# Mutations in a minibinder against a Pedobacter viral A-type inclusion protein

The starting design is a 65-residue minibinder that lays its first helix along a mostly helical face of the viral A-type inclusion protein from Pedobacter. Structures and outcomes alike come from computation, with no laboratory measurement behind them.

Target sequence, possibly one domain of the protein: MKNIIQVLVLLGMMMSCTPKENNENVRAELMKFHDQLMMDNEAIIGNQMKLDTLLKDLKGLKVKYPAIDTVKEKANINEMLKRLTQVEDKMNDWMHNFNADFKDPSPEATLQYFKAEREKIAAIANAYQQEINSSNAYLNQKK

Starting design: MSRLKRVRRLKKLGAKFLDLRKRFGLDTDEEIKSRADAVSKYLKGMYPEEVEELEEEDEDEDEDE

This is the structural model for those sequences.
Amino acid sequence: MKNIIQVLVLLGMMMSCTPKENNENVRAELMKFHDQLMMDNEAIIGNQMKLDTLLKDLKGLKVKYPAIDTVKEKANINEMLKRLTQVEDKMNDWMHNFNADFKDPSPEATLQYFKAEREKIAAIANAYQQEINSSNAYLNQKK
Amino acid sequence: MSRLKRVRRLKKLGAKFLDLRKRFGLDTDEEIKSRADAVSKYLKGMYPEEVEELEEEDEDEDEDE
């Protein structure tokens, strides 16, 4: 069962010597992080809204969890809301400042711009995950 | 913070995400419209009261122009 098309495709892939970090590949990775953040941004807002709901009824939360200190719990919820907003602001600021059309006459300078922006958006994606996971842990504990 | 304000921000950021995809050359105008319609449908399913109020605000602003 030999497939000459599969062999030709594999040979073609092995003979392709494109640099791993070319403009096309770096831009594709940038967009991968961007798309991940687009999906995760709903989780940021959804968790903020769930936390808002808890703040509106701290008495109900105390009834359900009598051991909590409502003053401390209010402060904790507000801190989580602040951090969720801060990561969202980082993404908004990045999208505002990012030049998707950046082009320098030097191909190397163009590539370095997108590499630097890839590092920035990767850090934002990590910060999103940290705050989503932290707020999810709290919200799951206080169902 | 009101739920309406948070849904408005989600909708606004969603539009920015889609605009960046277009500027990056990854989507045609038709694909952007399709993604925008999918996002709109998702928001209506998840936040129906807030989306309805936002749609009323948009209609009022258009009429006041």

Early in helix 1, the binder's Arg6 pairs with target Asp52, and its Arg9 with target Glu88 and Asp89. Midway, binder Phe17 sits among the target's His34, Leu37, Met38, Asn41, Met91 and Met95. Further on, binder Leu20 and Phe24 meet target Met31 and Phe98. The binder's Tyr42, in helix 2, and Tyr47, in a loop, hydrogen-bond to target Glu42.

Candidate 1. L13N+K16E+M46L on the target: a predicted improvement. Binder residue 13 trades packing against target Glu88 and Asn92 for a hydrogen bond to Glu88. Residue 16 leaves target Asn92 and Met95 to hydrogen-bond with His96, while Leu46 in helix 2 settles closer against target Glu42. Their separate effects are unknown, and all three are carried forward.

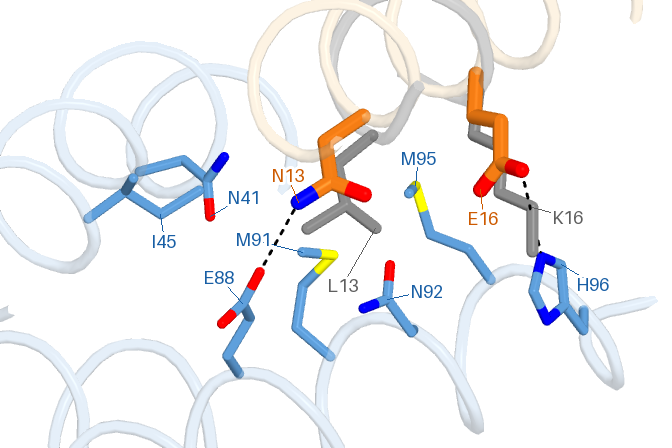
L13N and K16E near target Glu88, Asn92 and His96, with old side chains gray, new ones orange and target residues blue. Dashes in these pictures mark polar contacts in a single prediction; only those that persist from model to model count as bonds in the text.

Candidate 2. By the model's reckoning, V7I+R9Y is a far weaker binder than the best design so far. Ile7 touches target Met49 as valine did. Tyr9 still reaches target Glu88 and Asp89, but packing and a hydrogen bond replace arginine's salt bridges. Losing a positive charge beside these acids is the likelier cost.

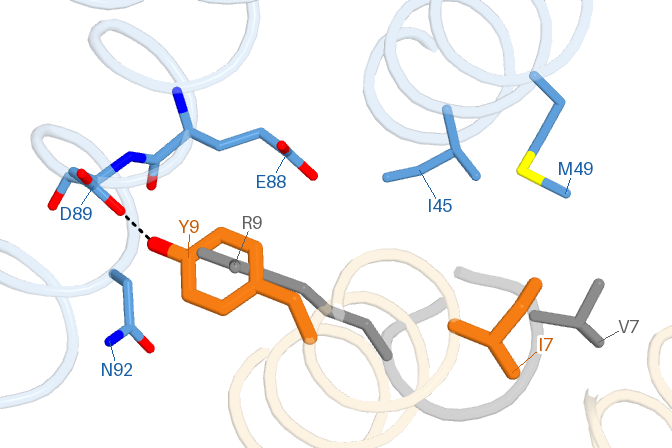
R9Y and V7I with target Met49, Glu88 and Asp89.

Candidate 3. The predicted affinity of R9L+L10E+F24M comes out far behind the best design so far. The model cannot place this variant reliably, so its contacts are unknown. Plausibly, it suffers from removing the arginine that pairs with target Glu88 and Asp89, and from adding an acid where leucine lay against target Glu42.

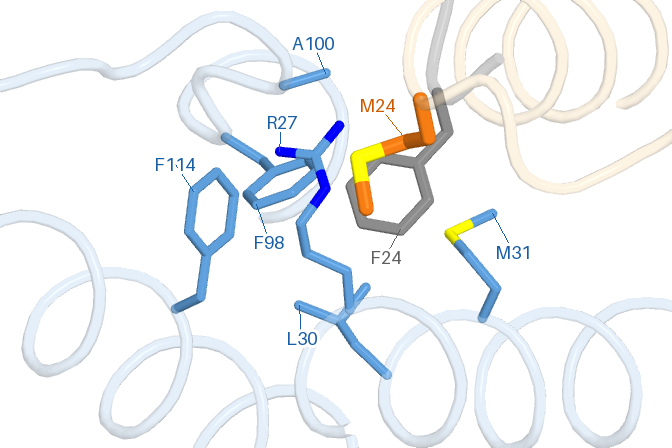
F24M with target Arg27, Met31 and Phe98.

Candidate 4. L10K+N13E+R21Q+L46F on the target: a large predicted impairment. Lys10 forms a salt bridge with target Glu88, but Glu13 puts a negative charge beside that same acid, where asparagine offered a hydrogen bond. Gln21 reduces the salt bridge with target Asp35 to a hydrogen bond, and Phe46 shifts onto target Ile45, Gly46 and Met49. The new charges at 10 and 13 are reasonable suspects.

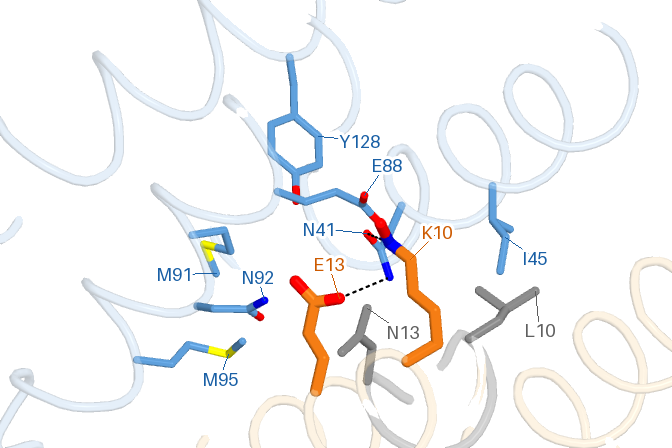
N13E and L10K with target Asn41, Ile45 and Glu88.

Candidate 5. The model makes L10F+N13M a stronger binder than the best design so far. Phe10 covers target Asn41, Glu42 and Ile45, as leucine did, with a broader side chain. Met13 gives up the hydrogen bond to target Glu88 and packs against it and Met91. Fuller nonpolar packing probably explains the gain, and both mutations are kept.

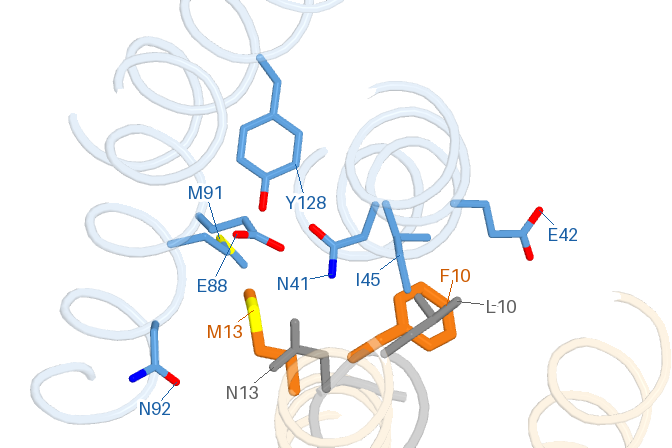
N13M and L10F with target Asn41, Ile45, Glu88 and Met91.

Candidate 6. In computed affinity, R6W+V7F+R23K+F24W falls far behind the best design so far. Trp6 reaches target Leu81 but leaves Ile45 and Met49, and only hydrogen-bonds to Asp52 where arginine made a salt bridge. Phe7 and Lys23 contribute little contact, and Trp24 exchanges target Arg27 for Leu30. The lost charge pair or the added bulk may be responsible.

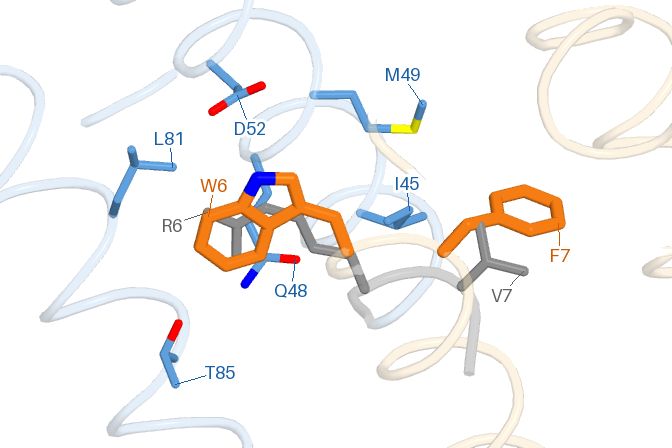
R6W and V7F with target Gln48, Met49, Asp52 and Leu81.

Candidate 7. R3L+F10Y+F24A+Y47E on the target: a predicted impairment. Ala24 retains target Met31 but is too short for Arg27, Phe98 and Ala100. Glu47 abandons target Ile45 and Met49. Leu3 still meets target Met49, and Tyr10 loses target Asn41. Thinner packing at both ends of the interface seems the best explanation.

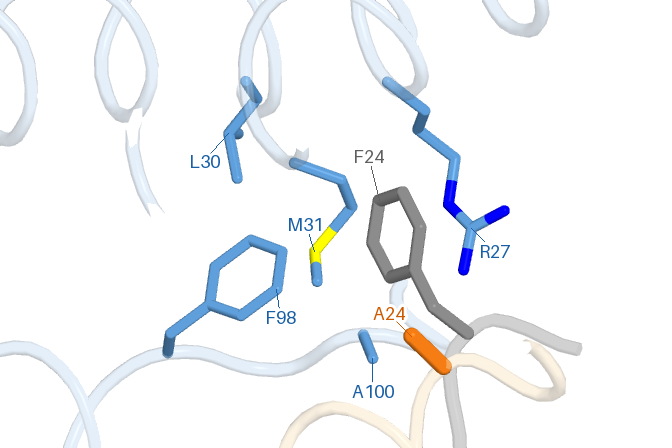
F24A with target Arg27, Met31, Phe98 and Ala100.

Candidate 8. As modelled, F17Y+Y42F binds far more weakly than the best design so far. Tyr17 keeps target His34 and Met38 but loses Leu37, Asn41, Met91 and Met95, along with the backbone hydrogen bond to His34. Phe42 adds contact with target Ile45. This points to position 17, whose largely nonpolar pocket appears to accommodate a hydroxyl poorly.

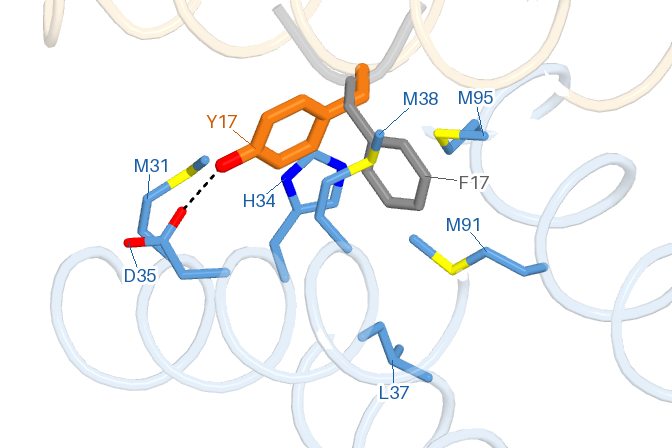
F17Y with target His34, Met38, Met91 and Met95.

Candidate 9. The expected affinity of R3K+M13Q+L20Y+F24R trails the best design so far by a wide margin. The binder sits differently: residue 13 moves from target Glu88 and Met91 to Met38 and Glu42, and residue 20 from around target Phe98 to Gln48. Lys3 and Arg24 make little contact. Making several nonpolar positions more polar probably undermines the original placement.

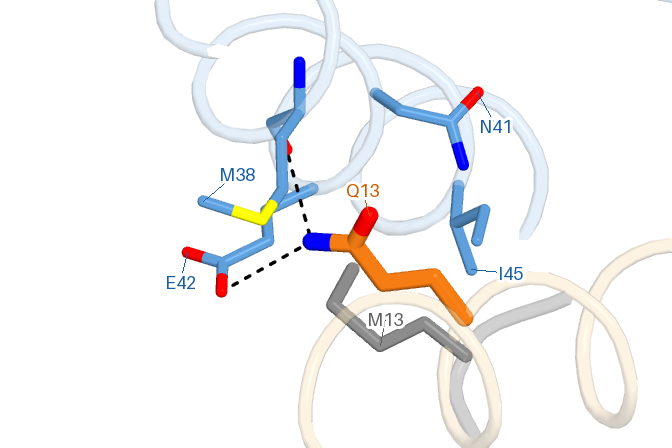
M13Q with target Met38 and Glu42, the old binder laid onto the new pose.

Candidate 10. M1E+R21D on the target: a predicted wash, so neither is kept. Binder residue 1 hardly engages the target in either form. Asp21 replaces a salt bridge to target Asp35 with a like-charge encounter, yet packs against target Met31 and His34. Small packing gains by binder Leu18 and Phe24 may compensate, and the bridge appears dispensable.

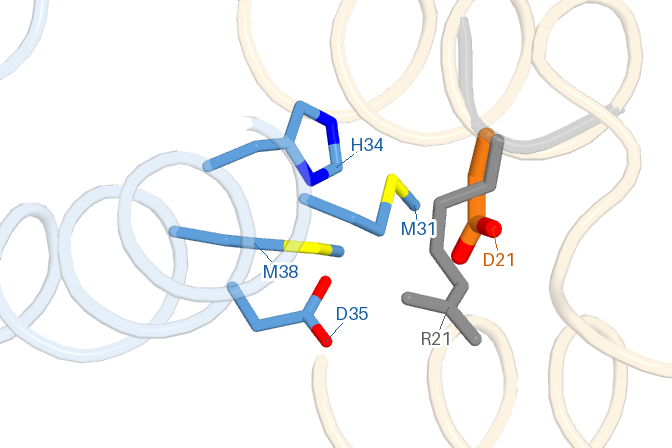
R21D with target Met31, His34 and Asp35.

Candidate 11. By the model's reckoning, F10L+M13L+E16K+F17L is much weaker than the best design so far. Leu10 keeps phenylalanine's partners, Leu13 swaps target Glu88 for Asn41, and Lys16 loses the hydrogen bond to target His96. Leu17 no longer reaches target Leu37, Asn41 or Met91, so an underfilled pocket is a likely contributor.

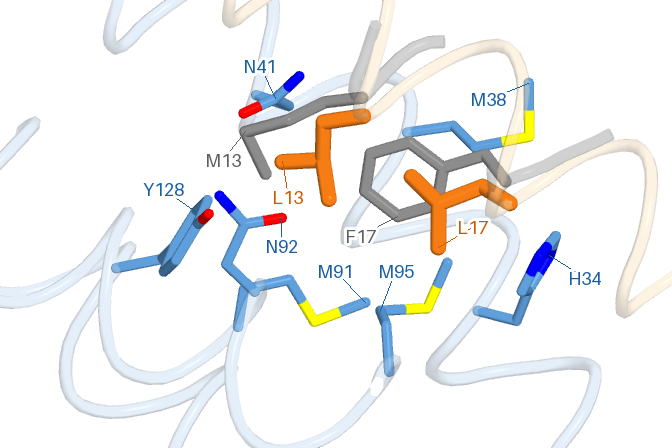
F17L and M13L with target His34, Met38, Met91 and Met95.

Candidate 12. The predicted affinity of F10Y+E16T+L18M+F24L comes out about even with the best design so far, which stays. Tyr10 holds target Asn41 and Ile45, Thr16 keeps target Met95 but loses His96, and Met18 has no lasting contact. Leu24 retains target Met31 and Ala100. These positions seem tolerant, though new contacts from binder Arg21 and Tyr42 may offset losses.

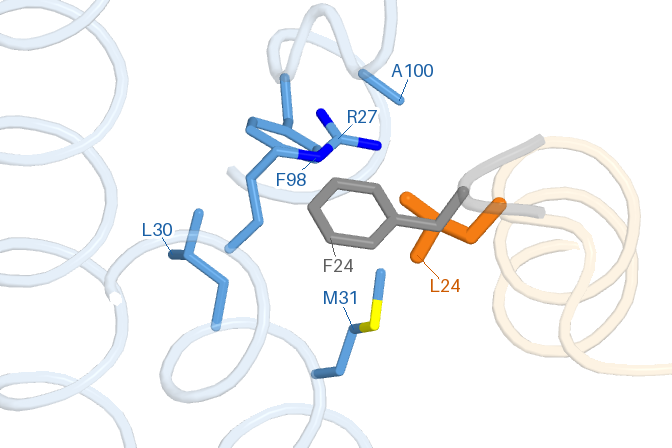
F24L with target Met31, Phe98 and Ala100.

Candidate 13. R3I+R21H on the target: a large computed impairment. Ile3 lies against target Met49 as arginine did. His21 loses the salt bridge to target Asp35 but hydrogen-bonds to it and His34. The contacts do not explain the drop, especially as candidate 10 loses the same bridge without apparent cost.

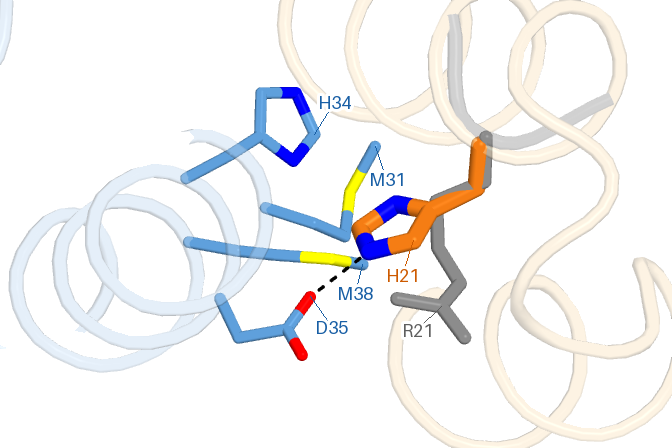
R21H with target Met31, His34 and Asp35.

Candidate 14. The model rates R6Q+E16A+F17Y+L20R a far weaker binder than the best design so far. The binder is repositioned: Tyr17 leaves its pocket for target Glu88, Asp89 and Asn92, and Arg20 takes over target Asp52 from residue 6. Gln6 lands on target Met38, and Ala16 only grazes target Ile45. The new contacts apparently cannot replace the original anchoring.

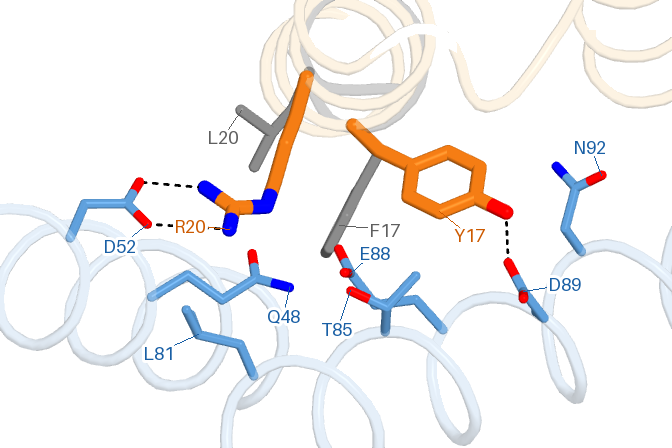
F17Y and L20R with target Asp52, Glu88 and Asp89, the old binder laid onto the new pose.

Candidate 15. In modelled affinity, F10D+R21A+F24M+Y47L lands far behind the best design so far. Asp10 puts an acid beside target Glu42, where the ring had packed. Ala21 loses target Asp35, and Leu47 loses target Ile45 and Met49. Met24 preserves phenylalanine's partners, so repulsion at 10 and lost contacts elsewhere are likelier causes.

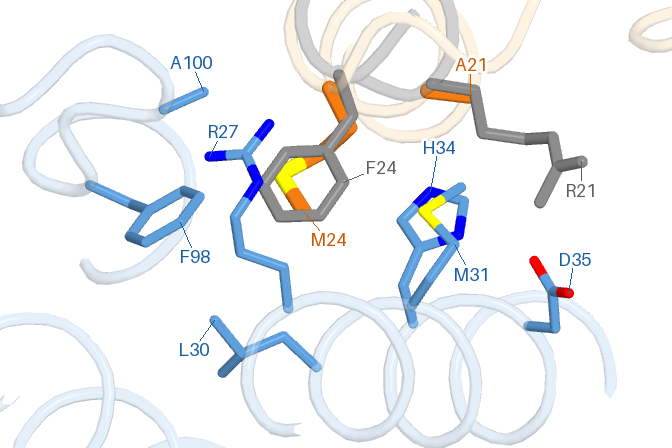
F24M and R21A with target Arg27, Met31, Asp35 and Phe98.

Candidate 16. F10L+M13L+E16K+V39H on the target: an expected impairment. Leu10 loses target Asn41, Leu13 exchanges target Met91 for Asn92, and Lys16 hydrogen-bonds to that asparagine instead of target His96. His39 in helix 2 newly reaches target Met38 and Glu42. Candidate 11 shares the first three mutations and fares worse still, which supports, without proving, the value of binder Phe17.

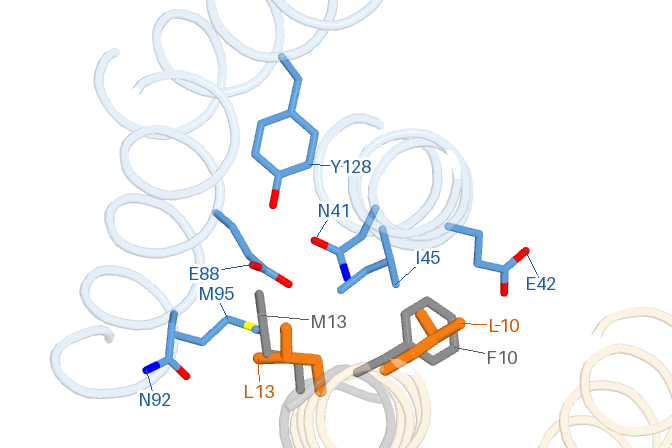
M13L and F10L with target Glu42, Ile45, Glu88 and Asn92.

Candidate 17. By the model's reckoning, E16K+L20T+F24M+Y42F is a stronger binder than the best design so far. Lys16 hydrogen-bonds to target Asn92 in place of His96, and Thr20 trades target Trp94 for Met31 while keeping His34 and Phe98. Flexible Met24 retains the ring's partners, and Phe42 adds target Ile45. The gain may reflect several small adjustments in fit, and all four are carried forward.

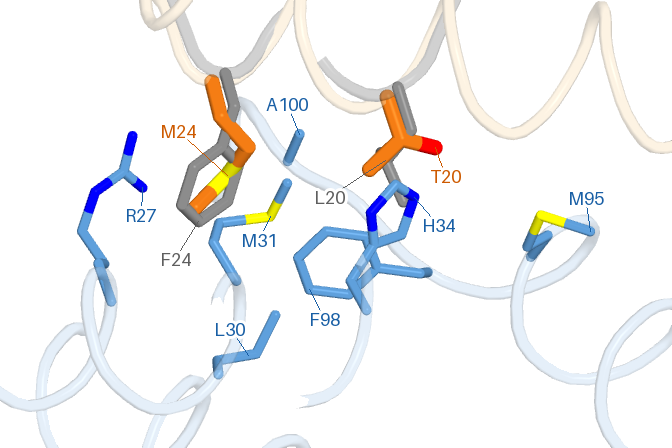
F24M and L20T with target Arg27, Met31, His34 and Phe98.

Candidate 18. The predicted affinity of F10K+K16S+R21Y comes out behind the best design so far. Lys10 gains a salt bridge to target Glu88 and a hydrogen bond to Gln48, but leaves Asn41 and Glu42. Ser16 keeps lysine's contacts, and Tyr21 replaces the salt bridge to target Asp35 with a hydrogen bond and wider packing. Losing the ring at 10 plausibly outweighs these additions.

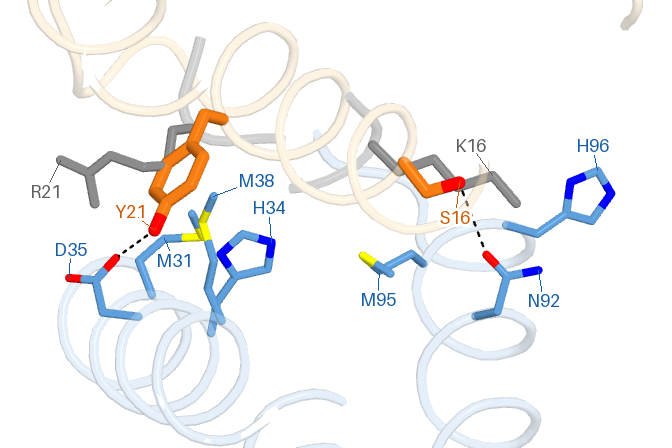
R21Y and K16S with target Asp35, Met38, Asn92 and Met95.

The overall best is candidate 17, which is predicted to bind far better than the start. It carries L10F+L13M+L20T+F24M+Y42F+M46L, with position 16 back at its original lysine.

Final design: MSRLKRVRRFKKMGAKFLDTRKRMGLDTDEEIKSRADAVSKFLKGLYPEEVEELEEEDEDEDEDE

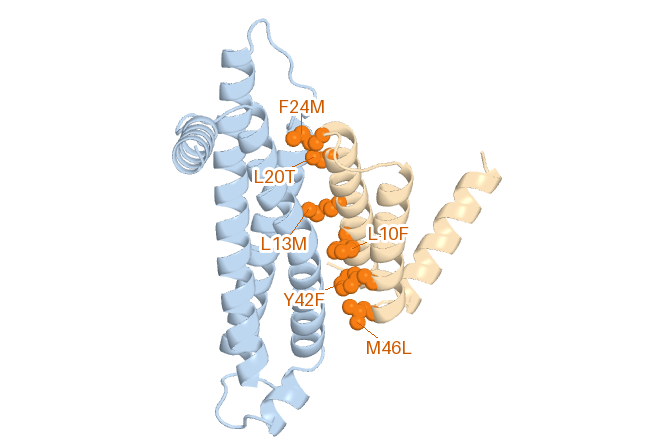
The final complex, with the target pale blue, the binder pale orange and side chains that differ from the start as orange spheres.

The predictions favor a binder helix with a nonpolar center. Phenylalanine at 17 best suits the pocket lined by target Met38, Met91 and Met95, and every candidate with tyrosine or leucine there falls far behind. Beside it, they favor an aromatic ring at 10 against target Ile45 and methionine at 13 reaching target Met91. Arginines at 6 and 9 complement target Asp52 and Asp89. Position 24 suits a sizeable nonpolar side chain near target Met31 and Phe98, while aromatic residues at 42 and 47 extend the packing over target Ile45 and Met49. Position 20 accepts leucine or threonine, and 16 accepts varied polar residues.

The predictions disfavor either charge at 10, an acid at 13, alanine at 24, and tyrosine or arginine at 20, both of which accompany a displaced binder. Because every candidate combines mutations, each of these preferences is an inference.